Scientist: The target is a RelE/ParE family toxin from a type II toxin-antitoxin system of Bacteroidota, and the binder is an antibody Fv.

Target sequence: MPLKYLLSREAEDDLLDAYDWYEQQRVGLGEEFLESMESARETILKNPETYRIRYKKRIRAFLVNRFPYLILYILENETVNVVAIFHTSRNPRILIKRFGK

Starting design: VH: EVQLVQSGAEVKKPGASVKVSCKASGYIYKTNRDYWVRQAPGQGLEWIGEIVPLLNSINFNEKFKSRATLTVDTSTSTAYLELSSLRSEDTAVYYCARSRKQSYWGQGTLVTVSS VL: DIQMTQSPSSLSASVGDRVTITCKASQNFGSSTAWFQQKPGKAPKGLIRSNTILESGVPSRFSGSGSGTDFTLTISSLQPEDFATYYCQQYYFPPGTFGQGTKVEIK

The predicted pose of the binder on its target:
């Protein structure tokens, strides 16, 4: 049974914010970021249980290649639910309320 | 000062189509989520669908999936909702909205469907 | 689809009262809720996003709280301009369903 890969609204907004920021740094860099995000998606979907649980005993983290971002996700019911796309230099405390129980 | 300005009110007959436009000005984000909500007279808010052009993502409320089309012209910063096979139950005010961190709403477009 | 059940459907309160409106989700989805205010003849206005974050220009008397399936909008001291209908919305997954609304009437 194929795994699903879904972004929450907040994770989607994280992605759009990062894209906009990289485009402001250099035209085309946002597209390179999106390519790394797609590569990360493919890698996670191959072995979603490989990446360690880091937060709230259920949230796994994947370090994106080339860009200083983590993909934070929950694996439930044959679905990878992405809850955040988070810059590694930021304070993770801002994410506590986003995650729920 | 972000503004979303919608096209004017429309009167349609059953079976027709309507296309409502929503033009943004003063908006600083190049990547946006556009969504549409309607409100029948005396009723609550009903979510129709959303589009995120950068991600090639379009989602609909199942109720509208077969009759609704969402598009965005990024060169003019204008979103469109087209609803076909109109019925009297489609009489409502149609709102566009954009959301990144804050929500911005158009003034609404009244669509009246009557014979 | 995640259903949002809002209560009460209407209420009357005096200026200065603390008003609480609740929304119950059919599924647990964390904190992806928003609250909107709508006055007659006007478009909705965003009040709160991500459960607890005030939108720009919204008075601090408005607050959001809750988690899991239970969410609350609180107006700490009701003002005359707060006469309106209030809607919750979940936006965790499409469709972004709204509660049915709560009409707040000022005595």
């Amino acid at each position: 049974m194929p795994l699903k890969y879904l972004l929450s609204r907040e994770a989607e907004d994280d992605l759009l914010d990062a894209y906009d920021w990289y485009e402001q740094q250099r035209v085309g860099l946002g597209e390179e970021f999106l390519e790394s995000m797609e590569s990360a998606r493919e890698t996670i979907l191959k072995n979603p249980e490989t990446y360690r649980i880091r937060y709230k005993k259920r949230i796994r983290a994947f370090l994106v290649n080339r860009f200083p971002y983590l993909i934070l996700y929950i694996l439930e019911n044959e679905t990878v639910n992405v809850v955040a796309i988070f810059h590694t230099s930021r304070n993770p405390r801002i994410l506590i309320k986003r995650f729920g129980k | 000062e972000v503004q979303l300005v919608q096209s004017g009110a429309e009167v349609k007959k059953p079976g027709a189509s309507v296309k409502v436009s929503c033009k943004a000005s003063g908006y600083i984000y190049k990547t946006n989520r556009d969504y549409w909500v309607r409100q029948a007279p005396g009723q609550g808010l009903e979510w129709i669908g959303e589009i995120v052009p950068l991600l090639n993502s379009i989602n609909f409320n199942e109720k509208f999936k077969s009759r609704a089309t969402l598009t965005v012209d990024t060169s003019t910063s204008t979103a469109y909702l087209e609803l076909s096979s109109l019925r009297s139950e489609d009489t409502a005010v149609y709102y566009c909205a954009r959301s990144r961190k804050q929500s911005y709403w158009g003034q609404g477009t009244l669509v009246t469907v009557s014979s | 689809d995640i259903q949002m059940t809002q209560s009460p459907s209407s209420l009357s309160a005096s200026v200065g009262d603390r008003v609480t409106i609740t929304c119950k989700a059919s599924q647990n989805f964390g904190s992806s809720t928003a609250w909107f205010q709508q006055k007659p003849g006007k478009a909705p206005k965003g009040l709160i996003r991500s459960n607890t974050i005030l939108e720009s220009g919204v008075p601090s008397r408005f607050s959001g709280s809750g988690s899991g399936t239970d969410f609350t909008l609180t107006i700490s001291s009701l003002q005359p301009e707060d006469f309106a209908t209030y809607y919750c919305q979940q936006y965790y997954f499409p469709p972004g369903t709204f509660g049915q609304g709560t009409k707040v009437e000022i005595k």

Where is the site?

Colleague: It centers on an acidic helix, from R9 to D20, and the strand leading into it. The heavy chain covers E12 through D20, including hydrophobic L15, L16 and Y19, while the light chain meets L6 through E10. H: and L: mark heavy and light chain residues, numbered sequentially along each chain, and unprefixed residues are the target's. All structures and effects here are computed rather than measured.

Scientist: Call the best design so far the template. What does R to Y at position H:33 do?

Colleague: It is predicted to be neutral, so the template stays. H:R33 forms salt bridges with E12 and D13 but sits near the like charge of R9. Tyrosine lies against these residues and L16 and hydrogen bonds to D13, perhaps making up for the lost ion pairs.

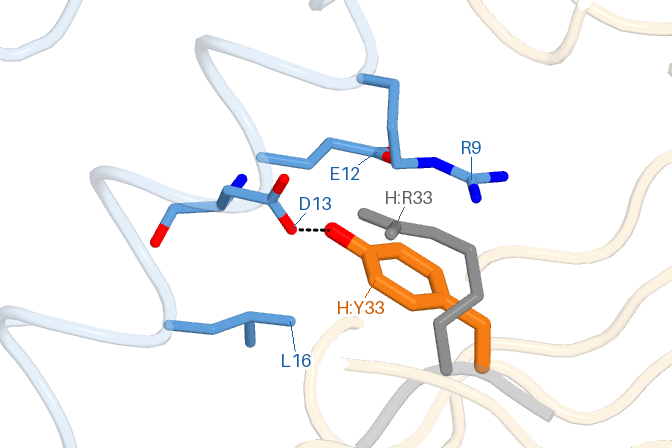
R to Y at H:33 beside R9, E12, D13 and L16, with the old side chain gray, the new one orange and target residues blue. Here and below, any dashes link polar atoms that lie close in one sampled model; the text counts only contacts that most of the models share.

Scientist: How about N to Y at position H:32 with Y to L at position L:91?

Colleague: The pair is predicted to boost binding and becomes the template. Neither residue at H:32 makes steady contact. Leucine at L:91 still rests against R9 but gives up tyrosine's hydrogen bond to E10. Nearby, L:Y92 gains a backbone hydrogen bond with R9, and L:F93 reaches L7 and S8. The loop may fit better, though neither substitution can be credited alone.

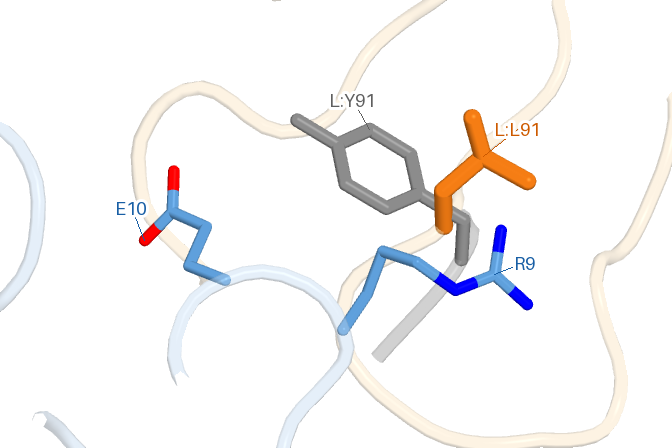
Y to L at L:91, with R9 and E10.

Scientist: And Y to M at position L:92?

Colleague: That is predicted to be neutral and is not kept. Methionine preserves the contact with S8 and the backbone bond to R9, which needs no particular side chain, although L:S32 loses its hydrogen bond to E10.

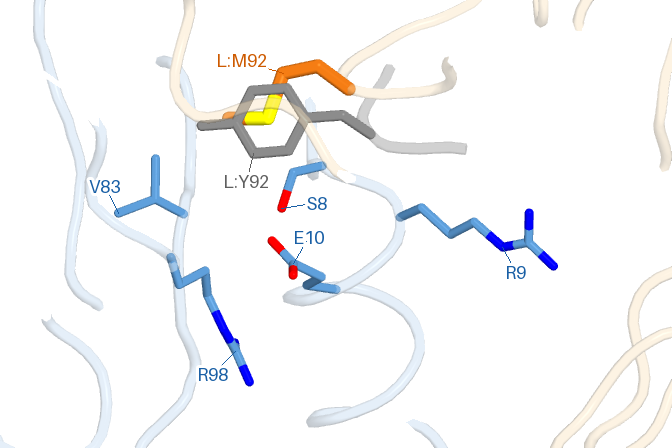
Y to M at L:92, near S8, R9, E10, V83 and R98.

Scientist: Take K to T at position H:30, L to Y at L:91, Y to F at L:92 and F to Y at L:93.

Colleague: This candidate is predicted to diminish binding. L:91 still touches R9 and H:30 stays peripheral, but L:92 loses its backbone bond to R9, and L:93 loses steady contact with L7, S8 and N81. A loosened hold on the strands is a plausible cause.

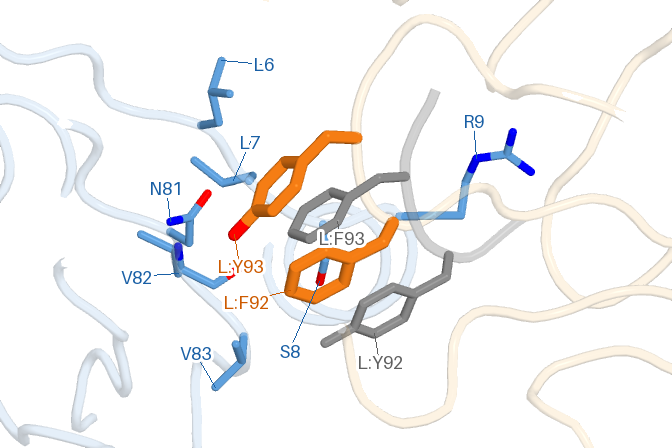
Y to F at L:92 and F to Y at L:93, with L6 through R9 and N81 through V83.

Scientist: What about R to Q at position H:33 with V to Y at H:52?

Colleague: Binding is predicted to be about unchanged, so the template stands. Glutamine gives up the salt bridges but hydrogen bonds to R9, which arginine would tend to repel. H:Y52 keeps valine's contact with L16 and adds E12, which H:L55 releases. These exchanges may cancel.

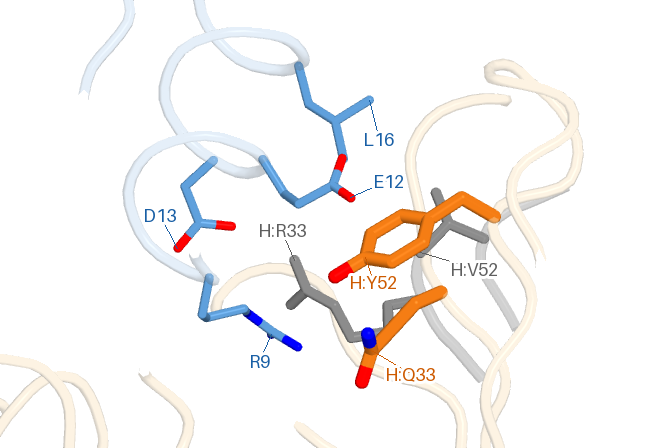
R to Q at H:33 and V to Y at H:52, with R9, E12, D13 and L16.

Scientist: Suppose we make S to R at position L:31 and S to Y at L:32.

Colleague: Together they are predicted to be neutral, and both are dropped. L:31 only grazes the target either way. L:Y32 replaces serine's hydrogen bond to E10 with one to D13 and leans on R9 and E10, without evident profit.

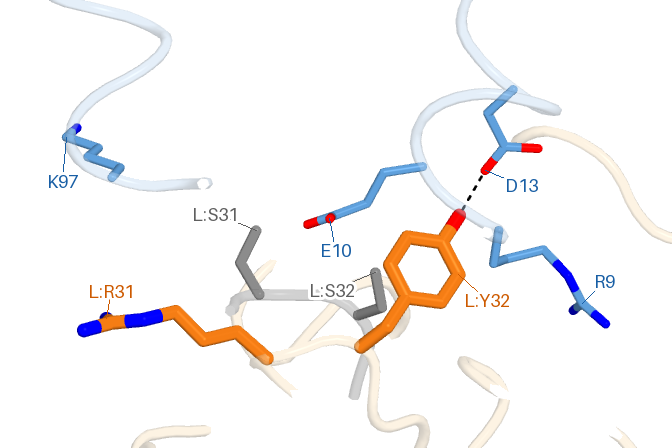
S to R at L:31 and S to Y at L:32, with R9, E10, D13 and K97.

Scientist: Does L to M at position H:55 matter?

Colleague: It is predicted to be neutral, and leucine stays. Methionine keeps E12, L15 and L16 while losing L34, so either aliphatic chain seems to suit this largely hydrophobic patch.

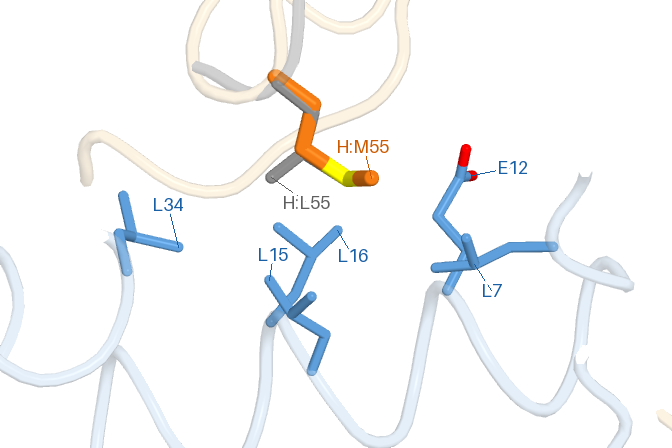
L to M at H:55, among L7, E12, L15, L16 and L34.

Scientist: And I to R at position H:28?

Colleague: This substitution is predicted to be beneficial and joins the template. Neither residue steadily touches the target, so contacts do not explain it. Long-range attraction to the acidic helix is only a guess.

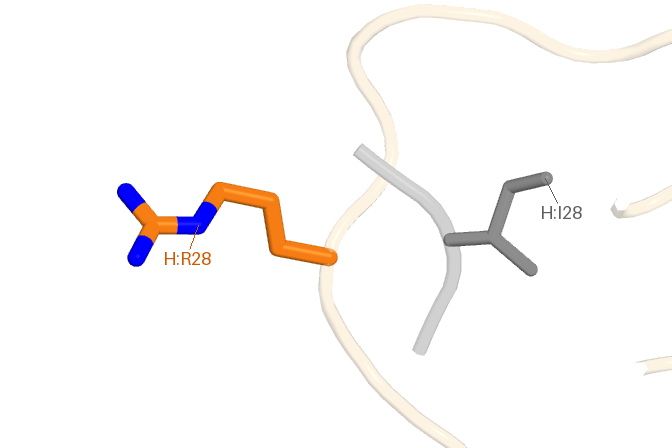
I to R at H:28, with no target residue close enough to draw.

Scientist: What if R to Y at position H:33 comes with G to F at L:96?

Colleague: The combination is predicted to be neutral and is set aside. Tyrosine again trades salt bridges for hydrogen bonding to D13 and contact with L16. Phenylalanine reaches R9, where glycine made no steady contact. H:R100 picks up D13, but L:S31 loses its hydrogen bond to E10, so gains and losses may balance.

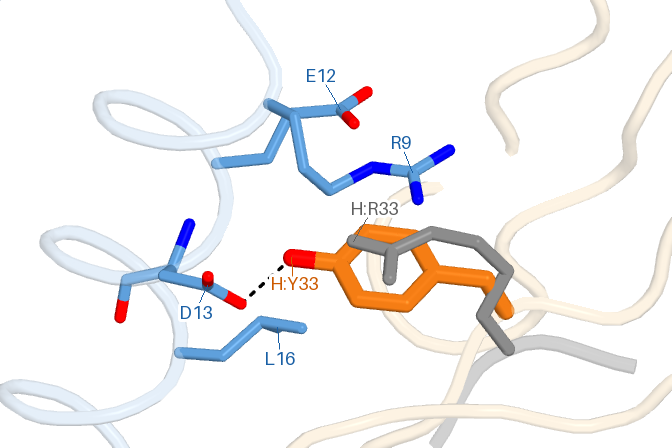
R to Y at H:33, with R9, E12, D13 and L16.

Scientist: How do G to Y at position L:30 and L to E at L:91 fare?

Colleague: They are predicted to leave binding much the same, and the template holds. Where glycine merely brushed R98, tyrosine settles against R58, I59, I74 and F99. Glutamate lies along R9 as leucine did, without forming a salt bridge. Covering more surface is apparently not enough.

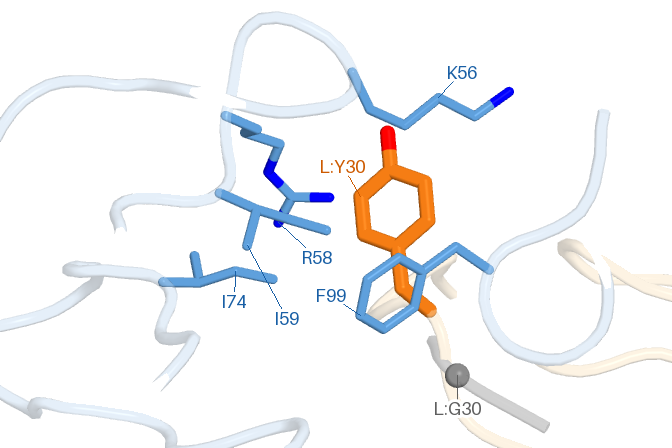
G to Y at L:30, with K56, R58, I59, I74 and F99 and the old binder laid onto the new pose.

Scientist: Consider Y to W at position H:29, T to V at H:31, R to E at H:100 and L to W at L:91.

Colleague: That set is predicted to diminish binding sharply. H:T31 touched L16 and Y19 and hydrogen bonded to D20, while H:R100 touched L16 and paired with D17 and D20. Both replacements lose steady contact. Valine lacks the hydroxyl, and glutamate would be repelled by the aspartates, which probably explains much of the loss. H:29 stays out of contact, and L:91 stays on R9.

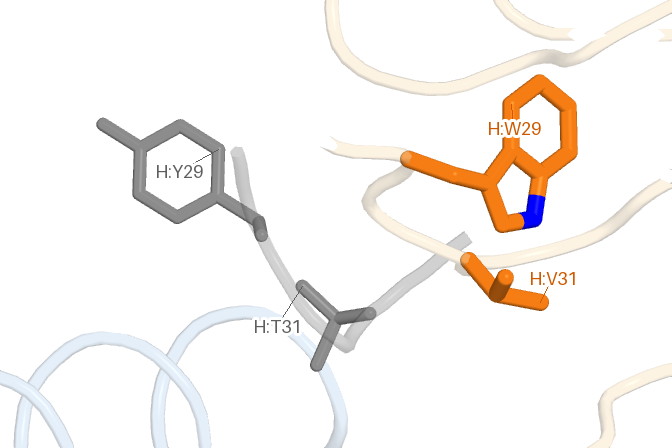
T to V at H:31 and Y to W at H:29, with the old binder laid onto the new pose and no target residue close enough to draw.

Scientist: What about K to I at position H:30 alone?

Colleague: It is predicted to be deleterious. In this template, lysine lies against Y19, whereas isoleucine scarcely reaches it, and H:R100 loses its hydrogen bond to the L16 backbone. Lysine's length, its charge or both may matter here.

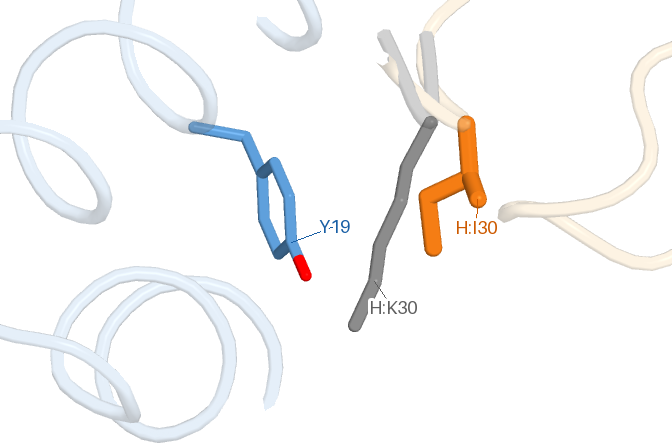
K to I at H:30, beside Y19.

Scientist: Now Y to L at position H:29, L to Y at H:55, G to D at L:30 and L to F at L:91?

Colleague: These are predicted to be strongly deleterious. H:Y55 hydrogen bonds to E12 but lets go of L16 and L34, so the ring may fit poorly where leucine and methionine both serve. H:29 still makes no steady contact. The loss comes despite L:D30 forming salt bridges with K56 and R58, and L:F91 adding a backbone bond to R9. No single cause is isolated.

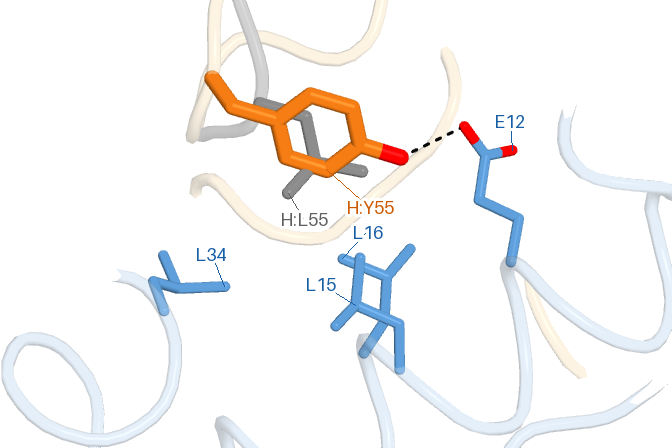
L to Y at H:55, with E12, L15, L16 and L34.

Scientist: And R to K at position H:33 with R to V at H:100?

Colleague: Here binding is predicted to diminish greatly. H:K33 keeps the salt bridge to E12 but loses D13, and short, nonpolar H:V100 abandons L16, D17 and D20. Since H:33 tolerates other changes, I suspect H:100 more, though lysine is not tested alone.

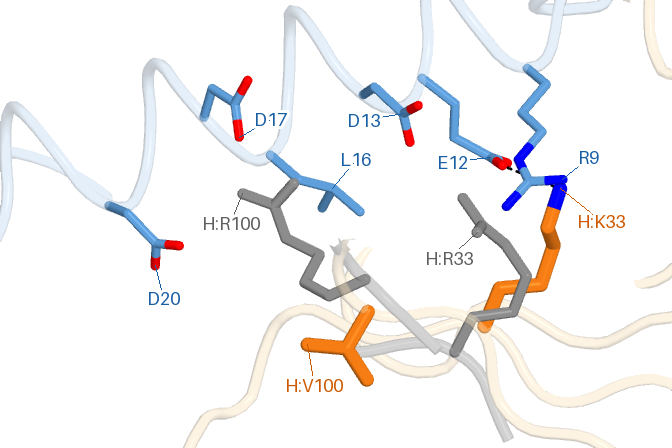
R to K at H:33 and R to V at H:100, with R9, E12, D13, L16, D17 and D20.

Scientist: Take R to Y at position H:33, R to K at H:100, S to W at L:32 and L to W at L:91.

Colleague: This candidate is predicted to be deleterious. H:K100 retains L16 and D17 but loses D20 and the bond to the L16 backbone, perhaps because its amine spans less than arginine's guanidinium. H:Y33 hydrogen bonds to D13 but no longer lies against R9 or E12. L:W32 spreads over R9, E10 and D13, and L:W91 trades packing against R9 for a backbone bond, so crowding could contribute too.

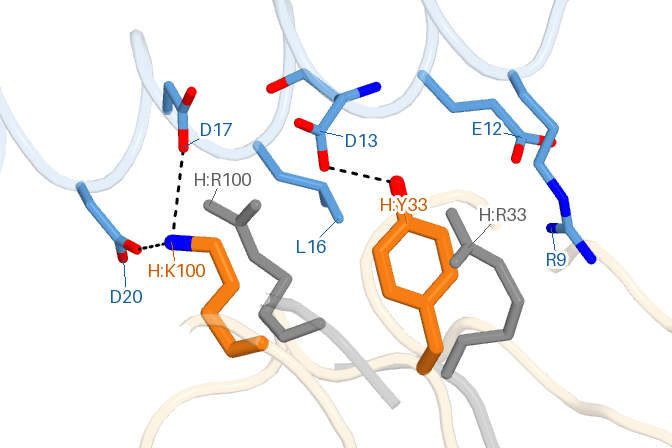
R to Y at H:33 and R to K at H:100, with R9, E12, D13, L16, D17 and D20.

Scientist: What of R to K at position H:33, S to R at H:57, S to A at L:32 and L to V at L:91?

Colleague: They are predicted to diminish binding, with no clear culprit. H:K33 maintains the salt bridges to E12 and D13, L:V91 stays on R9, and H:57 remains marginal. L:A32 loses serine's contact with R9, and L:S31 its hydrogen bond to E10, but these are modest changes.

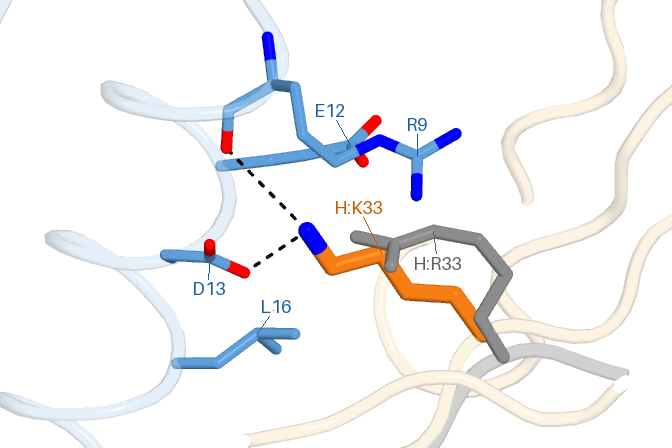
R to K at H:33, with R9, E12, D13 and L16.

Scientist: And L to T at position L:91 by itself?

Colleague: That is predicted to be neutral, so leucine remains. Threonine also rests against R9. L:S31 again loses its bond to E10, suggesting that this bond is dispensable.

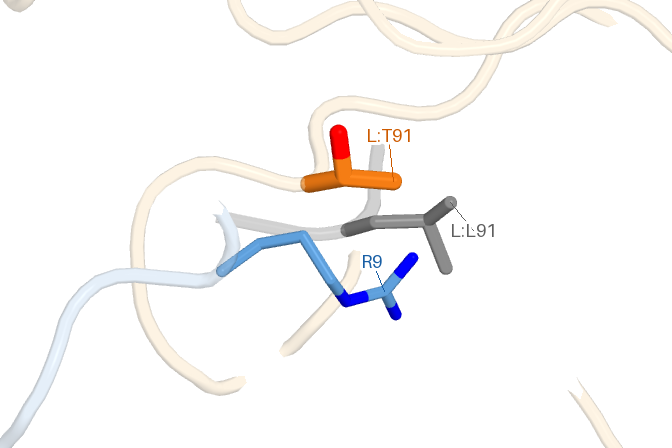
L to T at L:91, next to R9.

Scientist: How about R to Y at position H:100, N to Y at L:28, F to P at L:29 and L to W at L:91?

Colleague: This candidate is predicted to boost binding and becomes the template. H:Y100 gives up arginine's salt bridges but lies along D13, L16 and D17, hydrogen bonding to D17, D20 and the helix backbone. L:28, previously just skimming K101, now meets F99 and G100 and hydrogen bonds to the backbone of K97 and G100. L:W91 adds a backbone bond to R9, while L:29 stays out of contact and H:E50 loses its salt bridge to R9. The tyrosines are plausible contributors, but none of the substitutions is isolated.

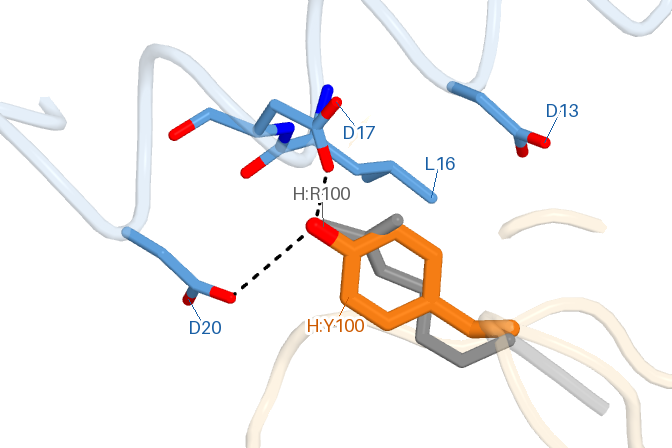
R to Y at H:100, with D13, L16, D17 and D20.

Scientist: Which design is best overall?

Colleague: That one, which is predicted to bind far better than the start. It carries H:R28, H:Y32, H:Y100, L:Y28, L:P29 and L:W91.

Final design: VH: EVQLVQSGAEVKKPGASVKVSCKASGYRYKTYRDYWVRQAPGQGLEWIGEIVPLLNSINFNEKFKSRATLTVDTSTSTAYLELSSLRSEDTAVYYCARSYKQSYWGQGTLVTVSS VL: DIQMTQSPSSLSASVGDRVTITCKASQYPGSSTAWFQQKPGKAPKGLIRSNTILESGVPSRFSGSGSGTDFTLTISSLQPEDFATYYCQQWYFPPGTFGQGTKVEIK

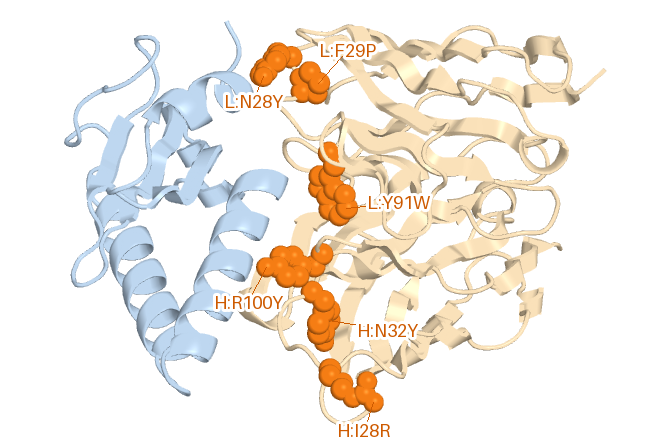
The final complex, with the target pale blue, the binder pale orange and side chains that differ from the start as orange spheres.

Scientist: So what does this target want?

Colleague: The predictions favor large hydrogen-bond donors facing D17 and D20: tyrosine or arginine at H:100, supported by H:T31 and H:K101. They favor leucine or methionine at H:55 against L15 and L16, with H:L54 and H:K30 on Y19 and arginine at outlying H:28. H:33 accepts arginine or tyrosine beside E12 and D13.

On the light chain, they favor H-bonding from the L:92 backbone to R9, phenylalanine at L:93 on the strands, and possibly tyrosine at L:28 against the target's C-terminal end. L:91 accommodates varied side chains against R9.

Avoid isoleucine at H:30. With less certainty, since they come only in combinations, also avoid glutamate, valine or lysine at H:100, valine at H:31, and tyrosine at H:55 or L:93.